# Design review: a nanobody against UniProt A3DCH1

Target sequence, possibly a single domain of A3DCH1: NDLLYERTFDEGLCFPWHTCEDSGGKCDFAVVDVPGEPGNKAFRLTVIDKGQNKWSVQMRHRGITLEQGHTYTVRFTIWSDKSCRVYAKIGQMGEPYTEYWNNNWNPFNLTPGQKLTVEQNFTMNYPTDDTCEFTFHLGGELAAGTPYYVYLDDVSLYDP

Starting nanobody sequence: QLQLVESGGGLVQPGGSLRLSCEASGFTFSSYAMAWYRQAPGKQRELVAFISSGGSTNYADSVKGRFTISRDNAKNTVYLQMNSLRPEDTAIYYCAKDRGTPWGSEDYWGKGTPVTVSS

In silico complex, binder last:
């Protein structure tokens, strides 16, 4: 079973993926065709102002429950037209903001013209939590010179 | 002090329309995304509609084509136009300010405005 409602964007839909803007951050979104890939669409984030903090610009999917003892596979393909970083995490959307997966606290580096595909496993060792979100932080020191695009595609949170 | 005040709810027959308003104060409204959530009795609060600071929108499948979120930055107000209402739209509707802090984007909810769709 996959915990994400929208994973491929290929029908032009992106709900429940949405954005967050805070502390001076500004962004927008659309579902767009991927050049050279007929039938493939992606969620495109436009980063307009990086804001003050890493979390000032986000794209995210809420409504996730992580069950204690389950091992999940997280997968996504992400790219940008500029060199930037992205901090990806799966965790609580409220206090205490526990992060259950975050690539060992390391942002991913995006290189223009190169799609990055990430696939990792993690085990939910905490009590079952129905307050989770999958989010990508792109603000503050993570950002490139604005404006620019970041694309997300083929995103999955799989529970075998 | 940050406040979100919803209004415009009420009792309406199936097929009817309502327009909800949410007046915001205590923050720079034009700099933030806004959302409408709803909660039916015994159910979890769910996202209904989202609008970015730049005006891009997203809707739950259950309301797409019937509900329209909009904002008026000059009035610090976000709206939800609800058309073709159905009994399953019955819920308390909450306006939310979306935040990107580690402590969550729904720290600030209005008190809600009840909507009942019934014959």
């Amino acid at each position: 079973n996959d915990l994400l409602y929208e994973r491929t964007f290929d029908e032009g839909l992106c709900f429940p993926w949405h954005t967050c803007e805070d502390s001076g951050g500004k962004c927008d979104f659309a579902v767009v065709d991927v050049p050279g890939e007929p039938g493939n669409k992606a969620f495109r984030l436009t980063v307009i102002d990086k804001g003050q903090n890493k979390w000032s610009v986000q794209m995210r999917h809420r409504g996730i429950t992580l069950e204690q003892g389950h091992t999940y596979t997280v997968r996504f393909t992400i790219w940008s037209d500029k060199s930037c970083r992205v901090y990806a995490k799966i965790g609580q959307m409220g206090e205490p903001y526990t992060e259950y997966w975050n690539n060992n606290w390391n942002p991913f580096n995006l290189t223009p013209g190169q799609k990055l595909t990430v696939e990792q496993n993690f085990t939910m060792n905490y009590p079952t939590d129905d307050t989770c979100e999958f989010t990508f932080h792109l603000g503050g020191e993570l950002a490139a010179g604005t404006p620019y695009y970041v694309y997300l595609d083929d995103v999955s949170l799989y529970d075998p | 002090q940050l406040q979100l005040v919803e209004s415009g709810g009420g009792l309406v027959q199936p097929g009817g329309s309502l327009r909800l308003s949410c007046e915001a104060s205590g923050f720079t409204f034009s700099s933030y995304a806004m959302a409408w959530y709803r909660q039916a009795p015994g159910k979890q609060r769910e996202l209904v509609a989202f609008i970015s600071s730049g005006g891009s929108t997203n809707y739950a499948d259950s309301v797409k084509g019937r509900f329209t979120i909009s904002r008026d930055n000059a009035k610090n107000t976000v709206y939800l136009q609800m058309n073709s209402l159905r009994p399953e739209d019955t819920a308390i509707y909450y306006c939310a300010k979306d935040r990107g802090t580690p402590w969550g984007s729904e720290d600030y909810w209005g008190k809600g405005t009840p909507v009942t769709v019934s014959s």

The target site combined strands and loops. The strands carried H18 to E21, K26 to F29, Q58 and R60. The loops added aromatic residues, including Y5, F15, W55 and Y97, and polar or charged ones, including D22, S23, R62 and D130.

All structures and binding effects here were predicted by a model, and experiments might show something different. Each trial mutated the baseline, meaning the best nanobody up to that point. The first baseline was the starting sequence, which could not be placed reliably on the target.

## 1. Positions 35, 101 and 103

The first trial combined A to G at position 35, T to E at position 101 and W to Y at position 103, and predicted binding stayed equally poor. The mutations removed a methyl group in CDR1 and gave CDR3 a negative charge and a smaller aromatic ring. With the nanobody's placement still uncertain, no contacts could be assigned, and the baseline was kept.

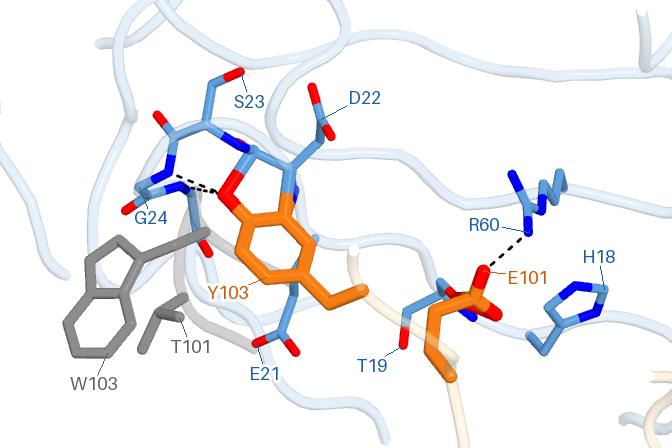
W to Y at position 103 and T to E at position 101 (old side chains gray, new orange) are shown with target residues including H18, E21, D22 and R60 (blue), the old binder overlaid on the new pose. These views use one predicted model apiece and draw its polar contacts as dashes; a bond that most other predictions lack is treated as absent in the text.

## 2. Positions 27 and 35

F to R at position 27, with A to G at position 35, left expected affinity unchanged. Trading a hydrophobic ring for a flexible cation was a substantial chemical change in CDR1, but no dependable binding mode emerged. Neither mutation was adopted.

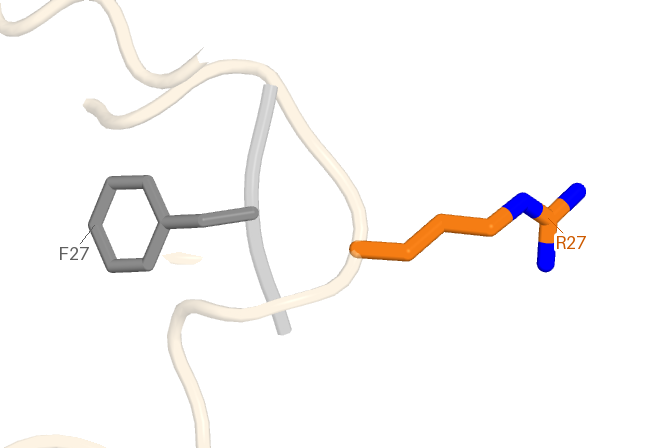
F to R at position 27 is shown with the old binder overlaid on the new pose and no target residue near enough to draw.

## 3. Positions 35 and 103

With A to G at position 35 and W to F at position 103, predicted binding was as poor as before. Phenylalanine kept this CDR3 position aromatic while removing the indole's hydrogen-bond donor. The interface remained undefined, and the starting sequence stayed as the baseline.

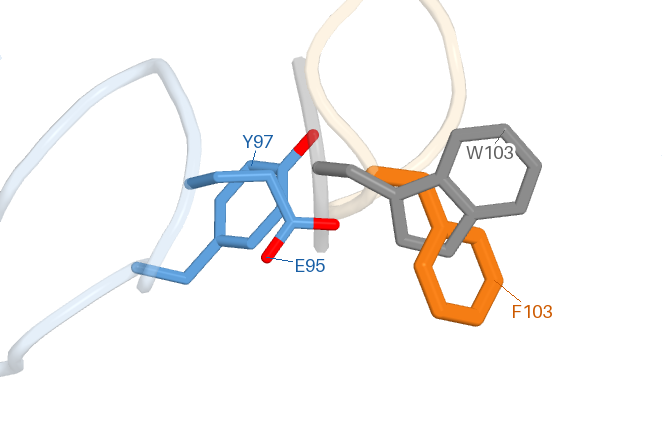
W to F at position 103 is shown with target E95 and Y97.

## 4. Positions 35 and 101

Pairing A to G at position 35 with T to S at position 101 made no difference to expected affinity. Serine preserved the hydroxyl in CDR3 without threonine's branching. The model again failed to settle on an orientation, and the pair was set aside.

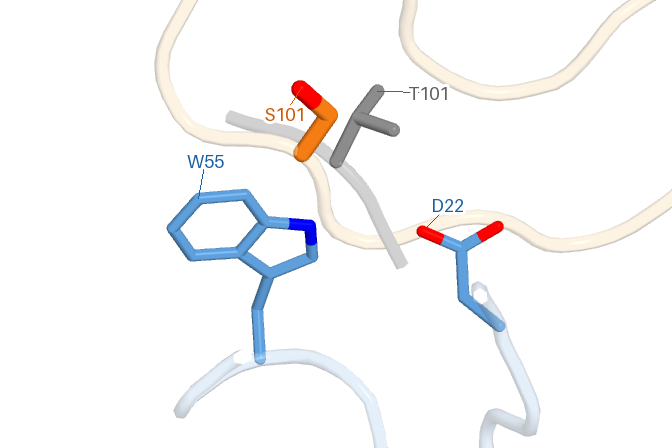
T to S at position 101 is shown with target D22 and W55.

## 5. Positions 35 and 58

A to G at position 35 and N to H at position 58 left predicted binding at the same poor level. Histidine replaced a CDR2 amide with a larger polar ring, but the complex was too uncertain to identify a partner for either. The baseline did not change.

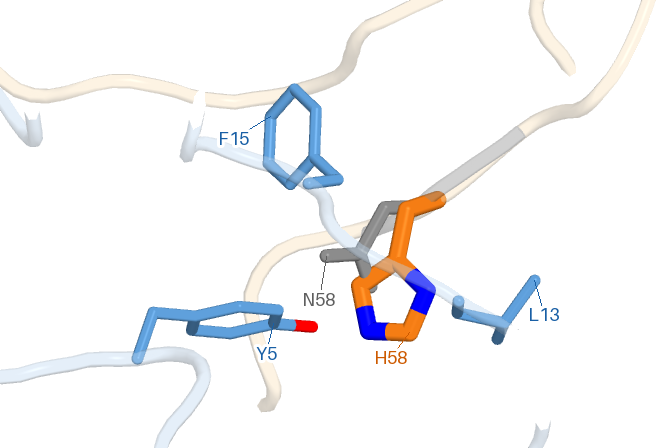
N to H at position 58 is shown with target Y5, L13 and F15, the old binder overlaid on the new pose.

## 6. Positions 35 and 61

A to G at position 35 and D to Y at position 61 were expected to enhance affinity. The second mutation replaced a framework carboxylate with a neutral aromatic side chain. Placement remained unreliable, so contacts could not explain the gain. G35 had appeared in every earlier trial without benefit, but neither mutation was tested alone. Both entered the baseline.

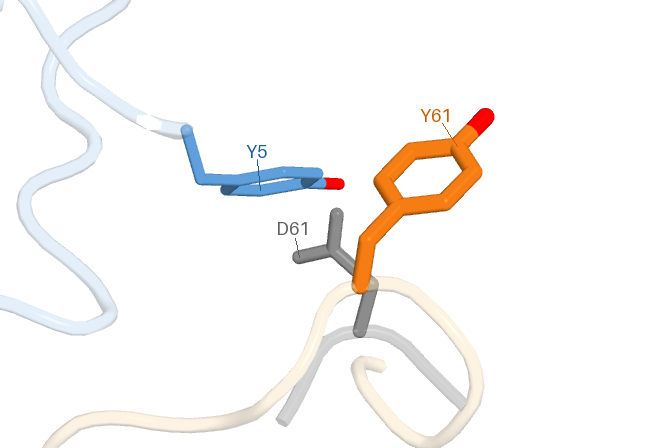
D to Y at position 61 is shown with target Y5.

## 7. Positions 61 and 106

Y to D at position 61 and E to P at position 106 were expected to reduce affinity. Neither design offered trustworthy contacts. The loss could have reflected the reversal at position 61, proline's restriction of the CDR3 backbone, or both. The baseline kept Y61 and E106.

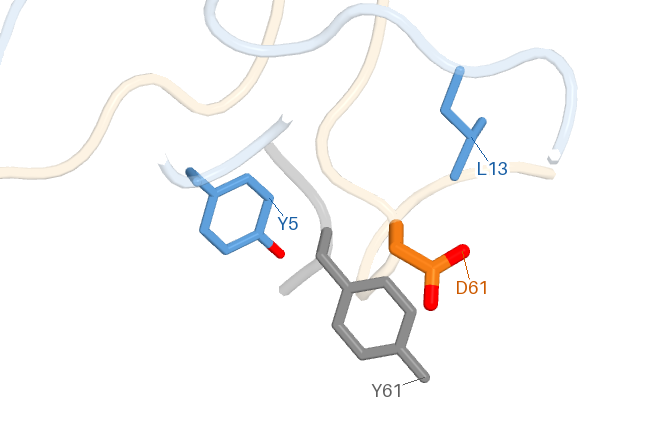
Y to D at position 61 is shown with target Y5 and L13.

## 8. Positions 56, 98 and 99

After S to K at position 56, D to K at position 98 and R to N at position 99, predicted binding was weaker. The set added a positive charge in CDR2, reversed a charge in CDR3 and neutralized its neighbor. Without a well-defined complex, the cause could not be located, and all three were discarded.

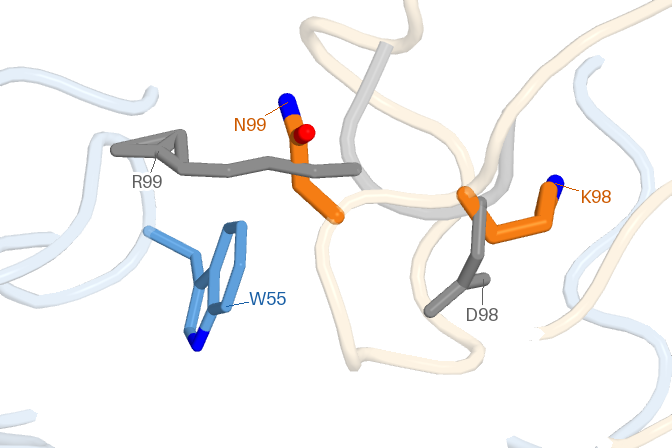
R to N at position 99 and D to K at position 98 are shown with target W55, the old binder overlaid on the new pose.

## 9. Positions 33, 35, 97 and 105

This trial made A to S at position 33, G to S at position 35, K to R at position 97 and S to T at position 105, and predicted binding was slightly stronger. The nanobody now had a placement clear enough to interpret. Its S33, in CDR1, lay at the edge of contact with target T19, C20 and E21, while its T105, in CDR3, grazed target E95.

Binder S35 and R97 made no consistent contact with the target. Such light involvement suggested that the mutations might have acted through loop shape, although none was isolated. All four were carried forward.

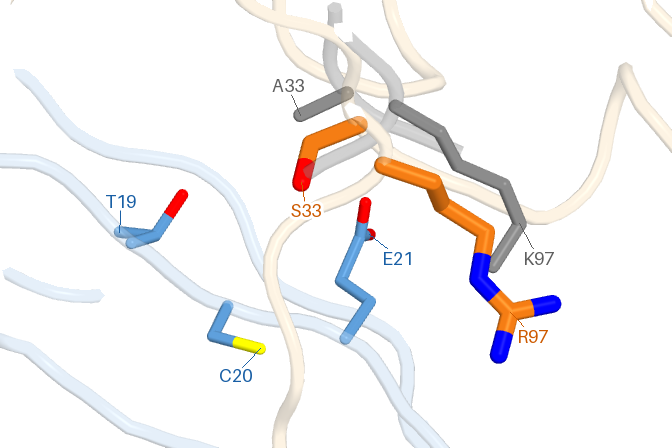
A to S at position 33 and K to R at position 97 are shown with target T19, C20 and E21.

## 10. Positions 50, 58, 100, 102 and 103

F to L at position 50, N to M at position 58, G to A at position 100, P to V at position 102 and W to V at position 103 together weakened predicted binding. The defined binding mode was lost as well.

In the baseline's CDR2, F50 had rested against target H18, T19 and F29. Binder N58 had packed against target C14, F15 and F29 and hydrogen-bonded to the backbone of target W17. In CDR3, the G100 backbone had bonded to target D22, P102 had leaned on target W55, and W103 had brushed target Y97. Losing aromatic surface, a polar amide and proline's rigidity at once plausibly undermined this arrangement. The set was rejected.

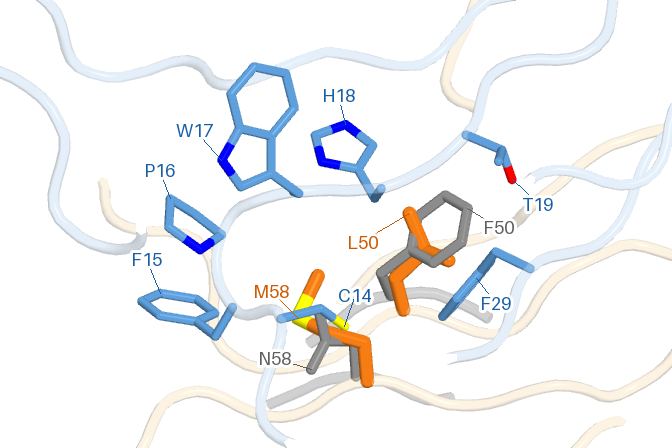
N to M at position 58 and F to L at position 50 are shown with target C14 through T19 and F29.

## 11. Positions 35, 58, 61, 97 and 100

S to T at position 35, N to T at position 58, Y to D at position 61, R to K at position 97 and G to S at position 100 together made predicted binding far stronger.

Binder S100 kept glycine's backbone hydrogen bond to target D22 and added side-chain bonds to target D22 and S23, so a small hydroxyl appeared to suit this polar loop. Binder T58 stayed against target F29 but bonded to the target backbone at F15 instead of W17, giving up the packing against C14 and F15. Binder D61 packed against target Y5 and hydrogen-bonded to it, whereas Y61 had made no lasting contact. Aspartate had also been present in poorer designs, so any benefit probably depended on the rest of the interface. Binder T35 and K97, like their predecessors, had no stable target partner.

Elsewhere, binder S53 gained a hydrogen bond to target K26. Binder T101 bonded to target Y97 and binder W103 settled against that same residue, while binder P102 lost its packing against target W55. The richer polar network offered a likely explanation for the gain, though no single mutation could be credited. All five entered the baseline.

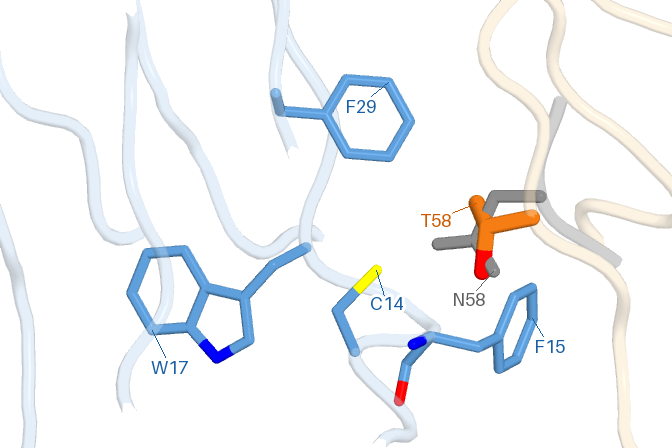
N to T at position 58 is shown with target C14, F15, W17 and F29.

## 12. Positions 31 and 107

S to D at position 31 and D to E at position 107 left expected affinity about the same. In CDR1, S31 had only skimmed target E21, and D31 was similarly peripheral to target E21 and K26. In CDR3, E107 preserved the salt bridge that D107 made with target R62, suggesting that either acid could reach. Binder S52 gained packing against target F29 without evident benefit, and the baseline stood.

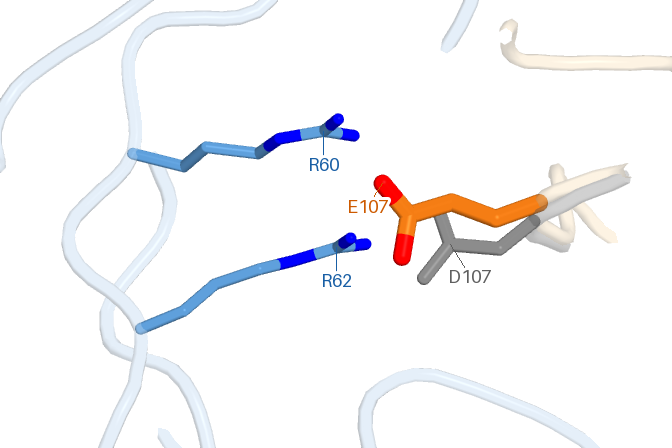
D to E at position 107 is shown with target R60 and R62.

## 13. Positions 35 and 107

With T to S at position 35 and D to E at position 107, predicted binding was essentially unchanged. Neither residue at binder position 35 engaged the target consistently. The longer E107 again formed the salt bridge with target R62 and this time also packed against it, consistent with charge mattering more than length. Neither mutation was kept.

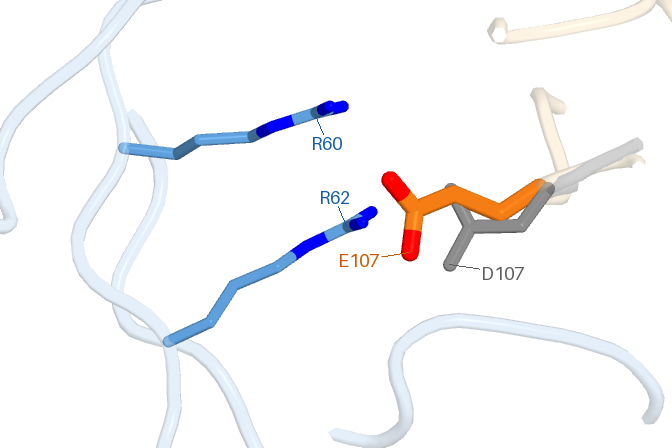
D to E at position 107 is drawn alongside target R60 and R62.

## 14. Positions 32 and 54

Y to K at position 32 and G to H at position 54 had little net effect on expected affinity. In CDR1, Y32 had made only glancing contact with target E21, D22 and S23, whereas K32 formed a salt bridge with D22 and bonded to the E21 backbone. In CDR2, G54 had scarcely reached target D28, while H54 packed against target K26, D28 and I48.

However, binder S53 lost its bond to target K26, binder S56 its bond to the target F29 backbone, and binder T105 its packing against target C20. Gains and losses apparently cancelled, and the baseline was retained.

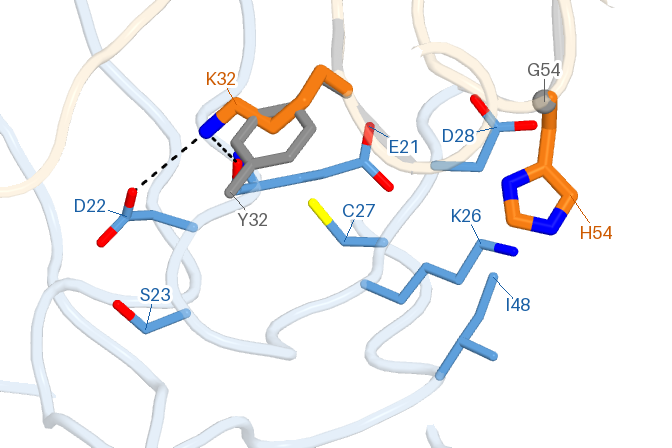
G to H at position 54 and Y to K at position 32 are shown with target residues including E21, D22, K26, D28 and I48.

## The final design and the target's preferences

The best design came from trial 11: QLQLVESGGGLVQPGGSLRLSCEASGFTFSSYSMTWYRQAPGKQRELVAFISSGGSTTYADSVKGRFTISRDNAKNTVYLQMNSLRPEDTAIYYCAKDRSTPWGTEDYWGKGTPVTVSS

Its predicted binding was far stronger than that of the start, and its interface was modelled with confidence. The net mutations were A to S at position 33, A to T at position 35, N to T at position 58, G to S at position 100 and S to T at position 105.

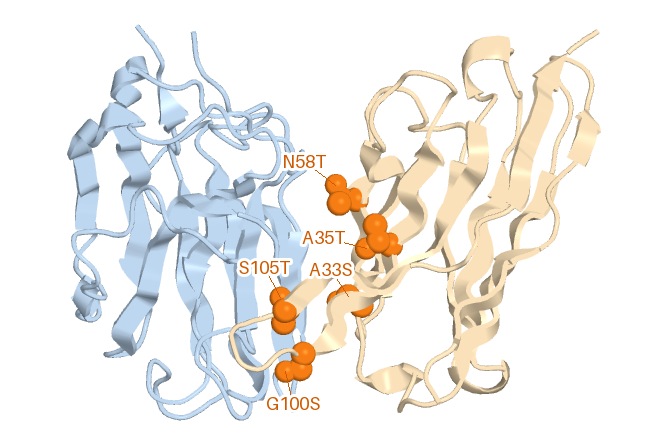
The final complex is shown with the target pale blue, the binder pale orange and the side chains that differ from the start as orange spheres.

The predictions favored small hydroxyl side chains along the target's polar surface. Binder S33 and S53 bonded to target E21, S52 and S56 to target D28, T58 to the target F15 backbone, S100 to target D22 and S23, T101 to target Y97, and T105 to target Q58.

Nonpolar groups covered the target's rings, with binder F50 against target H18 and F29, W103 against target Y97, and framework L47 and A60 against target F15. Acids met the arginines: binder D98 paired with target R60, and either D or E at position 107 with target R62. The framework also supplied hydrogen bonds, from Q44 to target D130 and from D61 to target Y5.

The predictions argued against making positions 50, 58, 100, 102 and 103 aliphatic together, and against the sets containing lysines at 56 and 98 or proline at 106, although these warnings came only from combined mutations. Adding contacts at positions 32 and 54 brought no predicted advantage when existing ones were lost. Overall, the models favored a close-fitting network of short polar side chains, supported by aromatic packing and by acids facing target R60 and R62.